# Reviewing nanobody changes against a Pseudoalteromonas orphan protein

The target is an orphan protein from Pseudoalteromonas, or possibly one domain of it.

Target sequence: MRILIVAAVIIAAYLGYQHFDNQTRQNAFNTLLETIDVQPINQFELKQSLNTQVEARCQAIGTDETNLEKMEECLNLIHTYQDECELQIFRLAPVEFDNGSEAIDYGKRYQKCVLSNQFAYLVDTKTI

Starting nanobody, numbered sequentially along the chain: EVQLVESGGGLVQAGGSLRLSCVASGITYDFLVMAWYRQPPGNERDWVATIAFEHTEYADSVKGRFTVSRDNAKNTLYLQMNSLEPEDTATYYCWDIIYDIWGQGTLVTVSS

Co-folded model of the target and the binder:
């Protein structure tokens, strides 16, 4: 009985950490987008933040919708298309982004590229 | 500004074939991530096929009968539809997923 209670507490803590971590990454990205006009970022930093954000959106399917199969399918799309989408979407992008609207436009196009048809609904039109 | 225009729809008997075209108007256009959707009469739009770079995917209902392809030199996306069934009757739309651009649609009617 004590061992089962300890295991249940450990599992619950791990699941809570995963949910909190996903929310924290999404919130950090939204904050980044709100401050670009004041605090410019380079193209590499934007790409890294976008990749973290699309992963968090896929992982939220597993925690929020409780659908692990759909979550894994979403993550597999990122793996499949990430390199080509980075290359094609950012082909003519500036080295440094100092305009929030421009960064949002590149971000939306990138995220729709990697998430393709099935998961394009995960791209928020207001924040990305 | 880019517009997508579908063509090639019409009336065909069951077992027949049609090739739909989706032509992009404008100066330069790359079909990076594109989809075909269809809307049967009185129903919601259904996914048919996706082409993303070198990869294609198909709905189970059309797999083996439909083939999506593109010719970027002609700014044209194709949907080859073989072994058509009455259930394939719908208005067919092409969609640029990245830029969220839809064509006007082309009607396909498959008679039994």
């Amino acid at each position: 009985m004590r061992i089962l209670i300890v295991a249940a507490v450990i599992i619950a803590a791990y699941l809570g950490y995963q949910h909190f971590d996903n929310q924290t990454r999404q919130n950090a990205f939204n904050t980044l987008l709100e401050t670009i006009d004041v605090q410019p970022i380079n193209q590499f930093e934007l790409k890294q933040s976008l990749n973290t954000q699309v992963e968090a959106r896929c992982q939220a399917i597993g925690t929020d919708e409780t659908n692990l199969e759909k979550m894994e399918e979403c993550l597999n799309l990122i793996h499949t298309y990430q390199d080509e989408c980075e290359l094609q979407i950012f082909r003519l992008a500036p080295v440094e982004f100092d305009n929030g609207s421009e960064a949002i436009d590149y971000g939306k196009r990138y995220q729709k590229c990697v998430l393709s048809n099935q998961f394009a609904y995960l791209v928020d039109t207001k924040t990305i | 500004e880019v517009q997508l225009v579908e063509s090639g729809g019409g009336l065909v008997q069951a077992g027949g074939s049609l090739r739909l075209s989706c032509v992009a108007s404008g100066i330069t256009y790359d079909f990076l991530v594109m989809a075909w959707y269809r809307q049967p009469p009185g129903n919601e739009r259904d996914w048919v096929a996706t082409i993303a770079f070198e990869h294609t995917e198909y709905a189970d209902s059309v797999k083996g009968r439909f083939t999506v392809s593109r010719d970027n030199a002609k700014n044209t996306l194709y949907l080859q539809m073989n072994s058509l069934e009455p259930e394939d009757t719908a208005t067919y739309y092409c969609w640029d997923i990245i830029y969220d651009i839809w064509g006007q649609g082309t009607l396909v009617t498959v008679s039994s």

Every structure and binding outcome here is a computational prediction, not an experimental observation.

## Trial 1: Asp30→Ala, Ala52→Ser and His55→Met

The short version for Asp30→Ala in CDR1 with Ala52→Ser and His55→Met in CDR2: better predicted binding than the starting design. Met55 keeps the contact with target Tyr81 and trades Thr80 for Leu77, a plausible partner for a flexible, nonpolar side chain. Ser52 only grazes target Tyr81, against which alanine packed, along with Ser116 and Asn117. Ala30 brushes target Gln88, where aspartate had no steady contact.

Elsewhere, binder Ile98 gains target Lys112, while binder Tyr37 loses its hydrogen bond to Asn117 and Ile97 leaves Ser116. No single change can take the credit, and all three carry forward as the current lead.

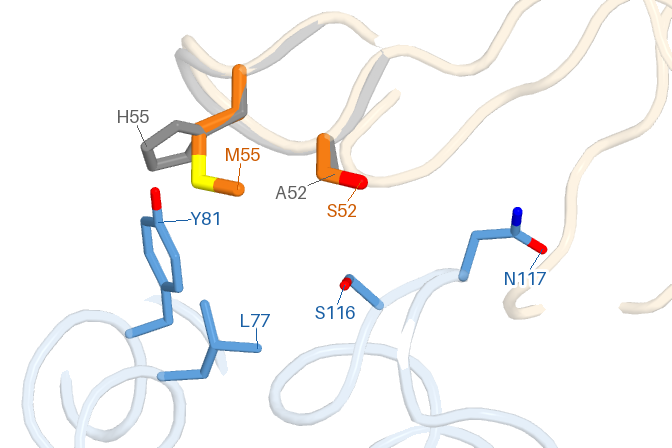
His55→Met and Ala52→Ser near target Leu77, Tyr81, Ser116 and Asn117, with the old binder overlaid on the new pose, old side chains gray, new ones orange and target residues blue. Dashes in these pictures mark polar contacts in a single prediction; the text counts only contacts that most of the models share.

## Trial 2: Thr50→Asn and Ile98→Phe

Thr50→Asn in CDR2 and Ile98→Phe in CDR3 together give a far looser predicted binder than the current lead. In the lead, Thr50 hydrogen-bonds to target Asn117, and Ile98 nestles against target Ile89, Arg109, Lys112 and Cys113. The variant cannot be placed reliably on the target. Asparagine may misalign the bond, or the phenyl ring may be too bulky. Neither change is kept.

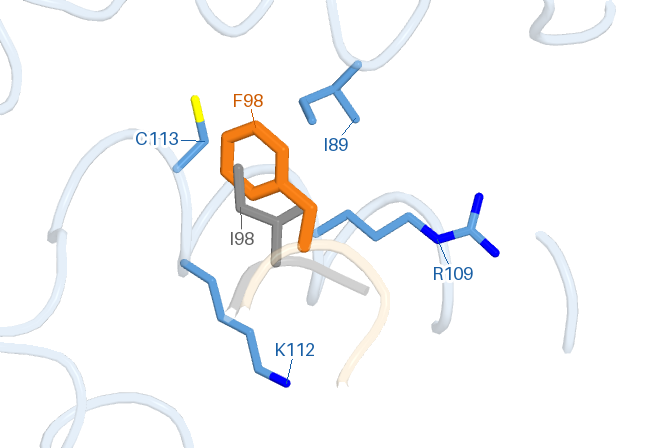
Ile98→Phe overlaid on the earlier pose, with target Ile89, Arg109, Lys112 and Cys113.

## Trial 3: Phe53→Val

The expectation is that Phe53→Val in CDR2 greatly weakens binding. The phenyl ring covers target Tyr81, Glu84, Cys85 and Cys113, bridging two helices. With valine, no convincing complex emerges, perhaps because this arrangement relies on the ring's broad surface. The lead keeps Phe53.

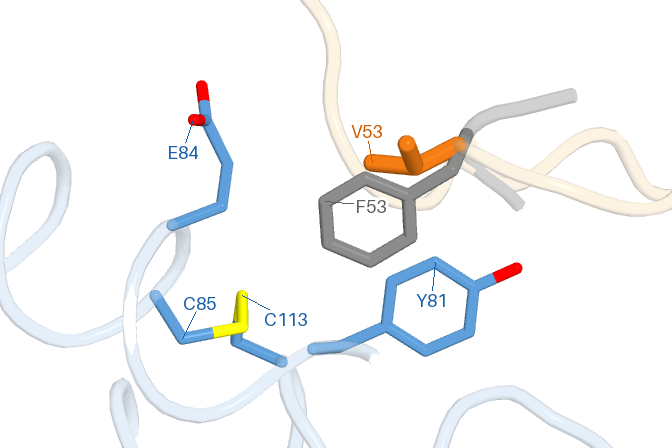
Phe53→Val overlaid on the earlier pose, with target Tyr81, Glu84, Cys85 and Cys113.

## Trial 4: Leu32→Arg

Per the model, Leu32→Arg in CDR1 severely impairs recognition of the target. Leucine rests against target Gln88, whereas the arginine variant has no dependable position. A long, charged side chain may be hard to accommodate in a spot that suits a compact, nonpolar one. Leu32 stays.

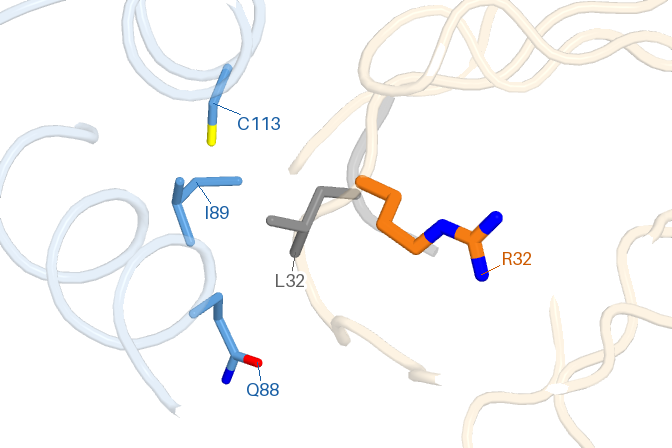
Leu32→Arg overlaid on the earlier pose, with target Gln88, Ile89 and Cys113.

## Trial 5: Thr50→Val, Phe53→Met and Tyr99→Leu

With the current lead as the baseline, combining Thr50→Val, Phe53→Met and Tyr99→Leu sharply lowers predicted affinity. Valine lacks the hydroxyl that threonine offers target Asn117. The other changes remove aromatic rings, one from the patch around target Tyr81 and one, in CDR3, from beside target Arg109. The binding mode becomes uncertain, and this trial alone cannot apportion the loss. All three are dropped.

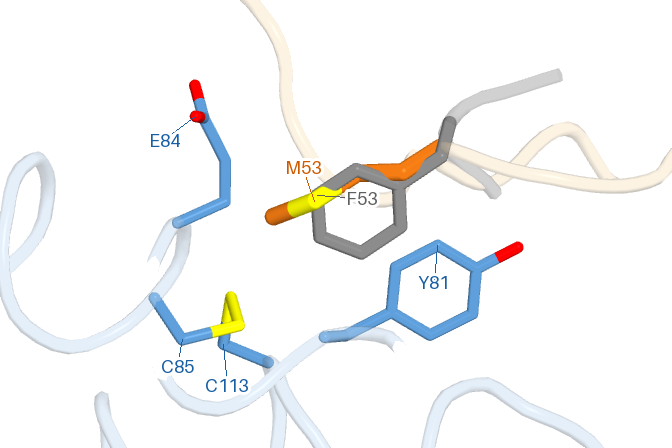
Phe53→Met overlaid on the earlier pose, with target Tyr81, Glu84, Cys85 and Cys113.

## Trial 6: Phe53→Met

When Phe53→Met alone is introduced into the current lead, predicted binding is greatly weakened. Again no reliable complex forms, so this change could account for the previous result by itself. Methionine is nonpolar but lacks the flat face that phenylalanine presents to target Tyr81 and its neighbours, which suggests that hydrophobicity alone is insufficient here. The lead is unchanged.

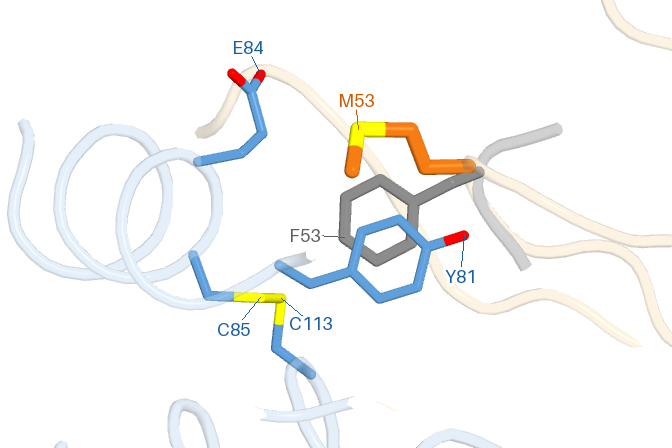
The single change Phe53→Met overlaid on the earlier pose, with target Tyr81, Glu84, Cys85 and Cys113.

## Trial 7: Ser52→Asn

The short version for Ser52→Asn: likely worse binding, by prediction. Serine makes only glancing contact with target Tyr81, Ser116 and Asn117, while asparagine packs against Tyr81 and hydrogen-bonds to Ser116. These apparently richer contacts do not explain the loss, and Ser52 is retained.

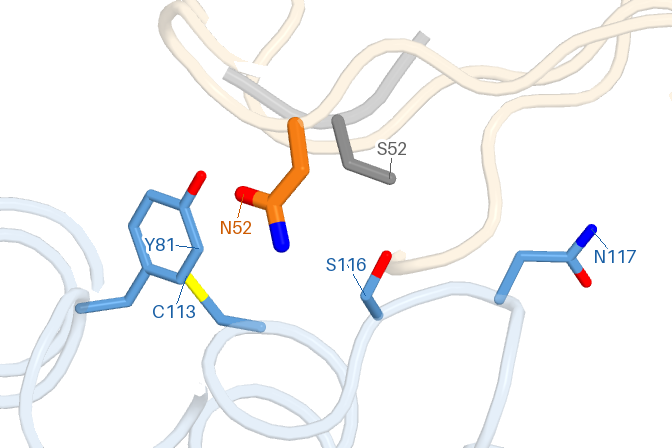
Ser52→Asn with target Tyr81, Cys113, Ser116 and Asn117.

## Trial 8: Ala30→Asn

Ala30→Asn yields a binder predicted to hold the target about as tightly as the current lead. Both side chains merely skim target Gln88, and binder Ile98 loses its contact with target Lys112 at no evident cost. Position 30 appears peripheral, with little for an amide to do. The lead keeps alanine.

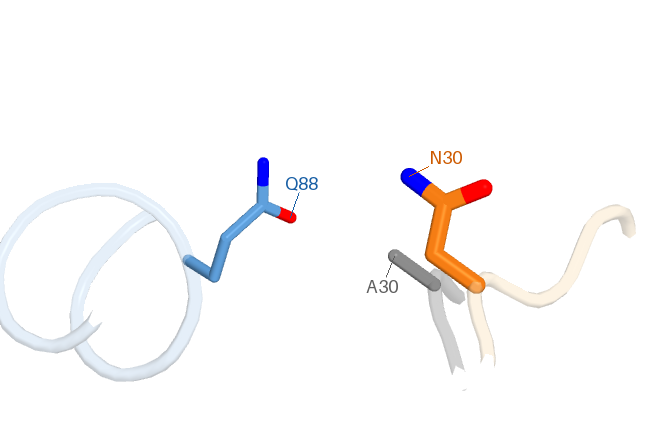
Ala30→Asn beside target Gln88.

## Trial 9: Val33→Lys

The prediction is that Val33→Lys in CDR1 strengthens binding. Valine only brushes target Lys112, Cys113, Ser116 and Asn117. Lysine packs against Cys113 and hydrogen-bonds to the backbone of target Lys112, Cys113 and Leu115.

Here a target helix ends and gives way to a loop. Such helix ends expose carbonyl oxygens and carry a partial negative charge, so a slender side chain with a positive tip plausibly acts as a cap. Lys33 joins the current lead.

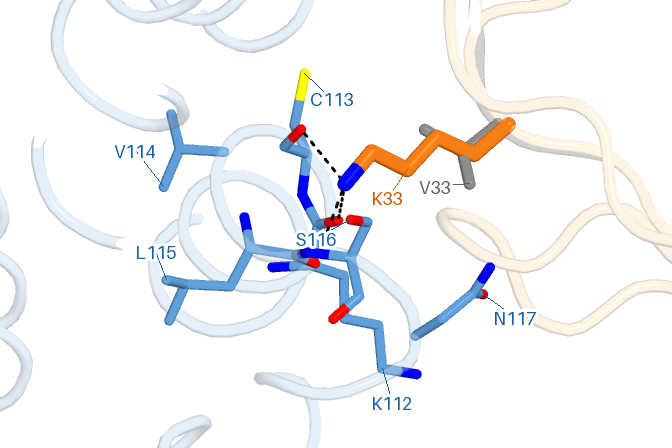
Val33→Lys beside the target stretch from Lys112 to Asn117.

## Trial 10: Lys33→Ile and Tyr99→Phe

Per the model, Lys33→Ile with Tyr99→Phe badly impairs recognition of the target. Isoleucine cannot supply lysine's hydrogen bonds to the target backbone, and phenylalanine removes the hydroxyl from the ring beside target Arg109. The variant finds no trustworthy placement. Losing the cap is a plausible cause, but the changes are not separated, and both are discarded.

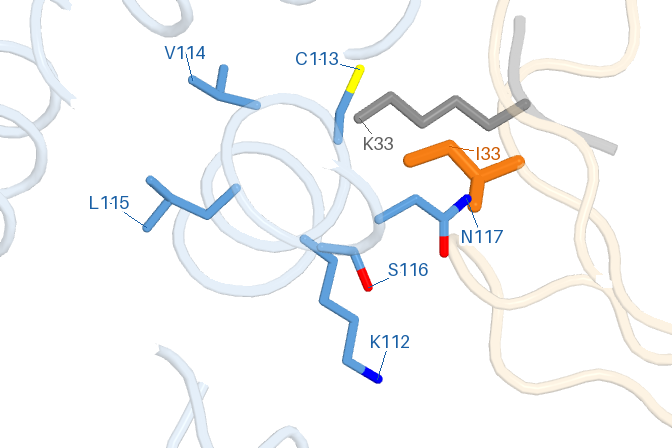
Lys33→Ile beside the target stretch from Lys112 to Asn117.

## Trial 11: Ser52→Asn and Ile98→Leu

Relative to the current lead, Ser52→Asn with Ile98→Leu lowers computed affinity. Serine's light touch on target Asn117 gives way to an asparagine with no stable contact. Leu98 keeps target Lys112 and Cys113 but loses Ile89 and Arg109, although binder Tyr99 gains a hydrogen bond to Arg109. Isoleucine's branching may fit this spot better, but Asn52 was already unfavorable alone, so leucine's share is unclear. Neither is adopted.

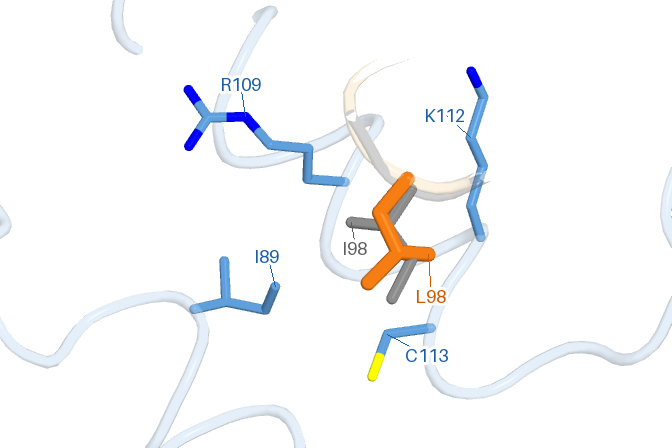
Ile98→Leu with target Ile89, Arg109, Lys112 and Cys113.

## Trial 12: Lys33→Tyr

When Lys33→Tyr is introduced into the current lead, modelled binding is much weaker. The backbone hydrogen bonds to target Lys112, Cys113 and Leu115 give way to an ill-defined complex. Tyrosine can donate a hydrogen bond, but its rigid, uncharged ring probably cannot thread into the space lysine reaches. Lys33 remains.

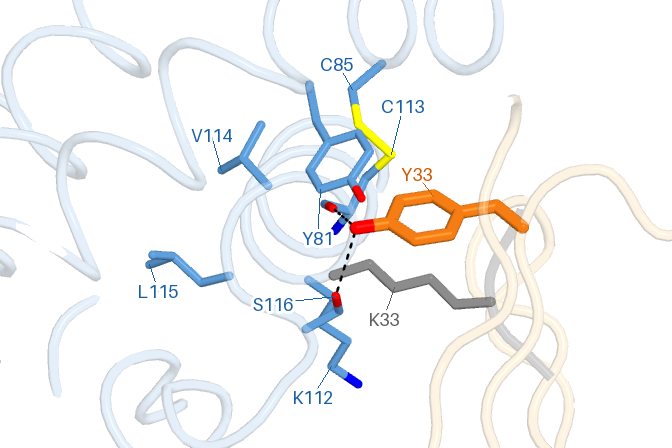
Lys33→Tyr with target Tyr81, Cys85 and the stretch from Lys112 to Ser116.

## Trial 13: Lys33→Pro

The short version for Lys33→Pro: worse predicted binding. Proline still packs against target Cys113 but loses lysine's hydrogen bonds. New contacts appear elsewhere: binder Phe31 meets target Glu84, Ser52 hydrogen-bonds to target Ser116, and Ile97 forms a backbone hydrogen bond with target Lys112. A small residue seems to fit without making up for the cap, so the lead keeps lysine.

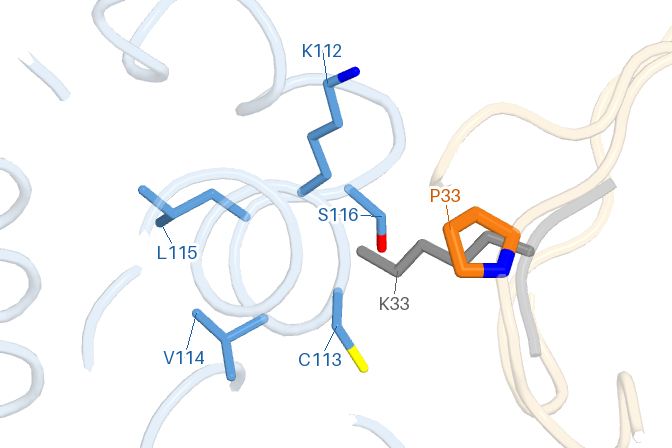
Lys33→Pro beside the target stretch from Lys112 to Ser116.

## Trial 14: Phe53→Leu and Glu57→His

Phe53→Leu and Glu57→His, both in CDR2, produce a tighter predicted binder than the current lead. The nanobody also sits differently on the target. Where Phe53 packed against target Tyr81, Glu84 and Cys85, Leu53 makes a backbone hydrogen bond with Glu84. Position 57 gives up glutamate's hydrogen bond to target Asn117, and histidine both packs against and hydrogen-bonds to Tyr81.

His57 may take over the ring contact with Tyr81, which would explain why Phe53 can be replaced here when valine and methionine fared poorly. Neither change is tested alone, and both enter the lead.

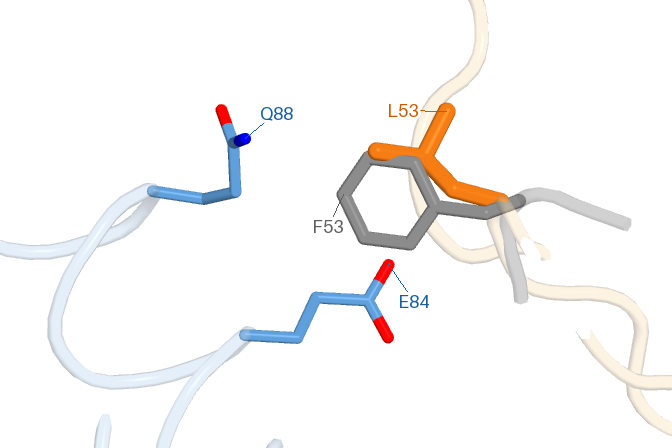
Phe53→Leu with target Glu84 and Gln88, the old binder overlaid on the new pose.

## Trial 15: Ile97→Leu

The expectation is that Ile97→Leu in CDR3 strengthens binding. Leucine keeps the contact with target Cys113 and adds Ser116. The framework also engages the target's C-terminal tail, with binder Tyr37 against Thr127, Glu44 against Ile128 and Arg45 against Lys126. Moving the side chain's branch point outward may let this whole face settle more closely. Leu97 is carried forward.

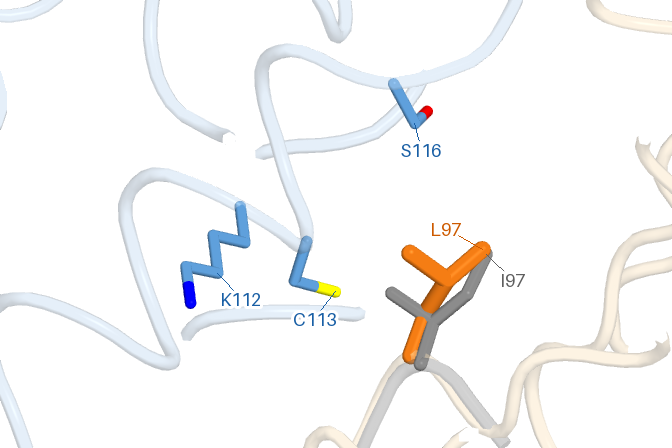
Ile97→Leu with target Lys112, Cys113 and Ser116.

## Trial 16: Leu32→Phe

Per the model, Leu32→Phe probably impairs recognition of the target. The ring extends leucine's contact with target Gln88 to Glu84, Cys85, Ile89 and Cys113, while binder Leu53 gains Gln88 and Leu97 gains Lys112. However, binder Tyr37 loses its hydrogen bond to the backbone of target Asn117 and its packing against Ala120 and Thr127. The added bulk may pull the framework out of place, trading a local gain for a distant loss. Leu32 stays.

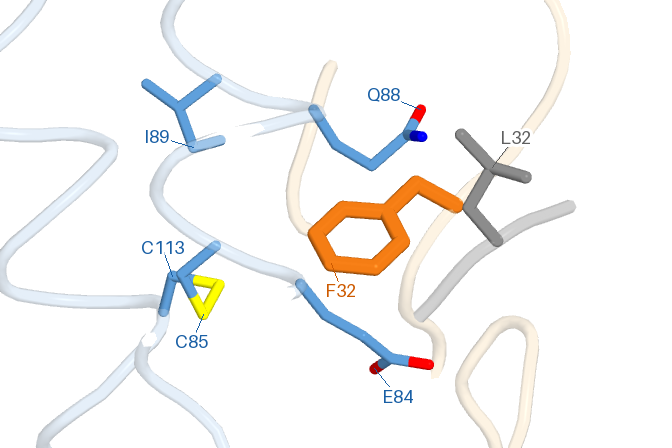
Leu32→Phe with target Glu84, Cys85, Gln88, Ile89 and Cys113.

## Trial 17: Lys33→Trp

Against the current lead, Lys33→Trp lowers predicted affinity steeply. In the shifted pose, lysine lies against target Tyr81 and hydrogen-bonds to Ser116 and the backbone of Cys113. Tryptophan leaves no credible binding arrangement. As with tyrosine, a large ring seems ill suited to this polar site, and the change is rejected.

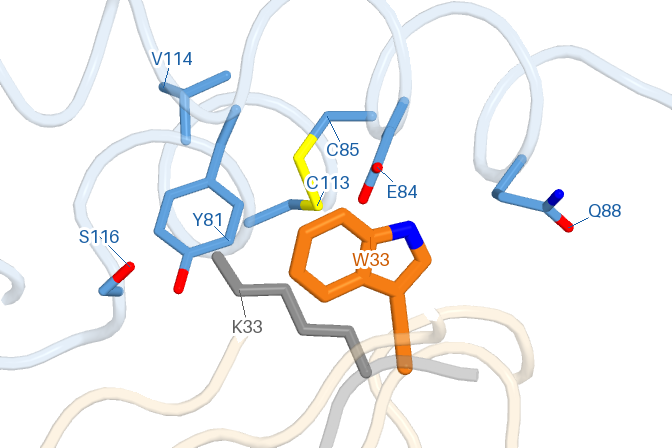
Lys33→Trp with target Tyr81, Glu84, Cys85, Gln88, Cys113 and Ser116.

## Trial 18: Thr50→Ala and Asp100→Asn

When Thr50→Ala and Asp100→Asn are introduced into the current lead, predicted binding is greatly weakened. Alanine cannot make threonine's hydrogen bond to target Asn117. In CDR3, Asp100 forms a salt bridge with target Lys112 while lying near the like charge of target Asp124, so asparagine would remove both an attraction and a possible repulsion. The variant has no well-defined pose, and either change could be responsible. Neither is kept.

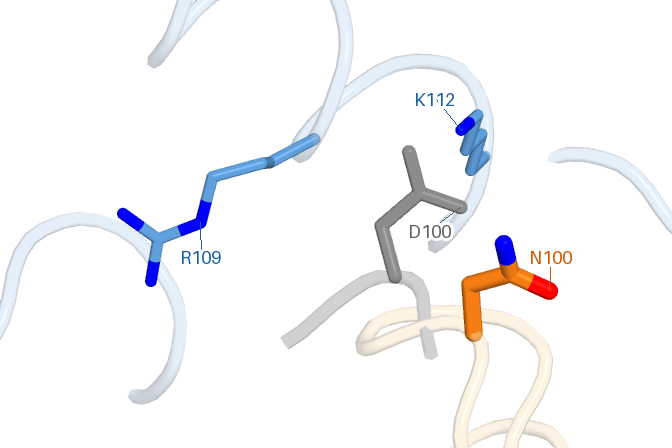
Asp100→Asn with target Arg109 and Lys112.

## The resulting design

The best design overall comes from trial 15 and carries Asp30→Ala, Val33→Lys, Ala52→Ser, Phe53→Leu, His55→Met, Glu57→His and Ile97→Leu. It is predicted to bind far better than the starting nanobody, with a confidently modelled interface.

Final sequence: EVQLVESGGGLVQAGGSLRLSCVASGITYAFLKMAWYRQPPGNERDWVATISLEMTHYADSVKGRFTVSRDNAKNTLYLQMNSLEPEDTATYYCWDLIYDIWGQGTLVTVSS

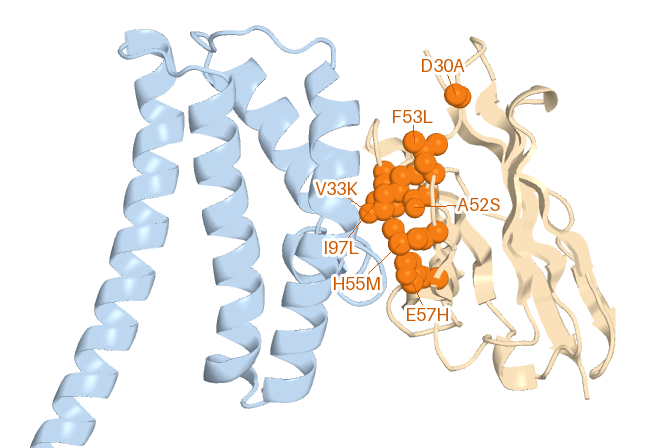
The whole final complex, with the target pale blue, the binder pale orange and side chains that differ from the start as orange spheres.

## What this target wants from a binder

The predictions favor a long, slender, positively charged side chain at binder position 33, where lysine bonds to the helix end around target Cys113. On the helix bearing target Tyr81, they favor Met55 and His57 against that ring and Leu53 at Glu84, with the last two best treated as a pair. Medium-sized aliphatic residues suit the surface nearby: binder Leu32 at target Gln88, Leu97 at Cys113 and Ser116, and Ile98 at Gln88 and Ile89.

The predictions also support keeping the hydrogen bond from binder Thr50 to target Asn117 and the salt bridge from binder Asp100 to target Lys112, although neither residue was changed alone. Binder Tyr37, Glu44, Arg45, Trp47, Trp95 and Trp102 broaden the interface across target Asn117, Gln118, Ala120 and the tail, and that spread appears worth protecting.

They disfavor proline or large rings at binder position 33, arginine or phenylalanine at 32, asparagine at 52, and, in the earlier pose, valine or methionine at 53. Extra local contacts do not reliably improve predicted binding, especially when the framework loses its own.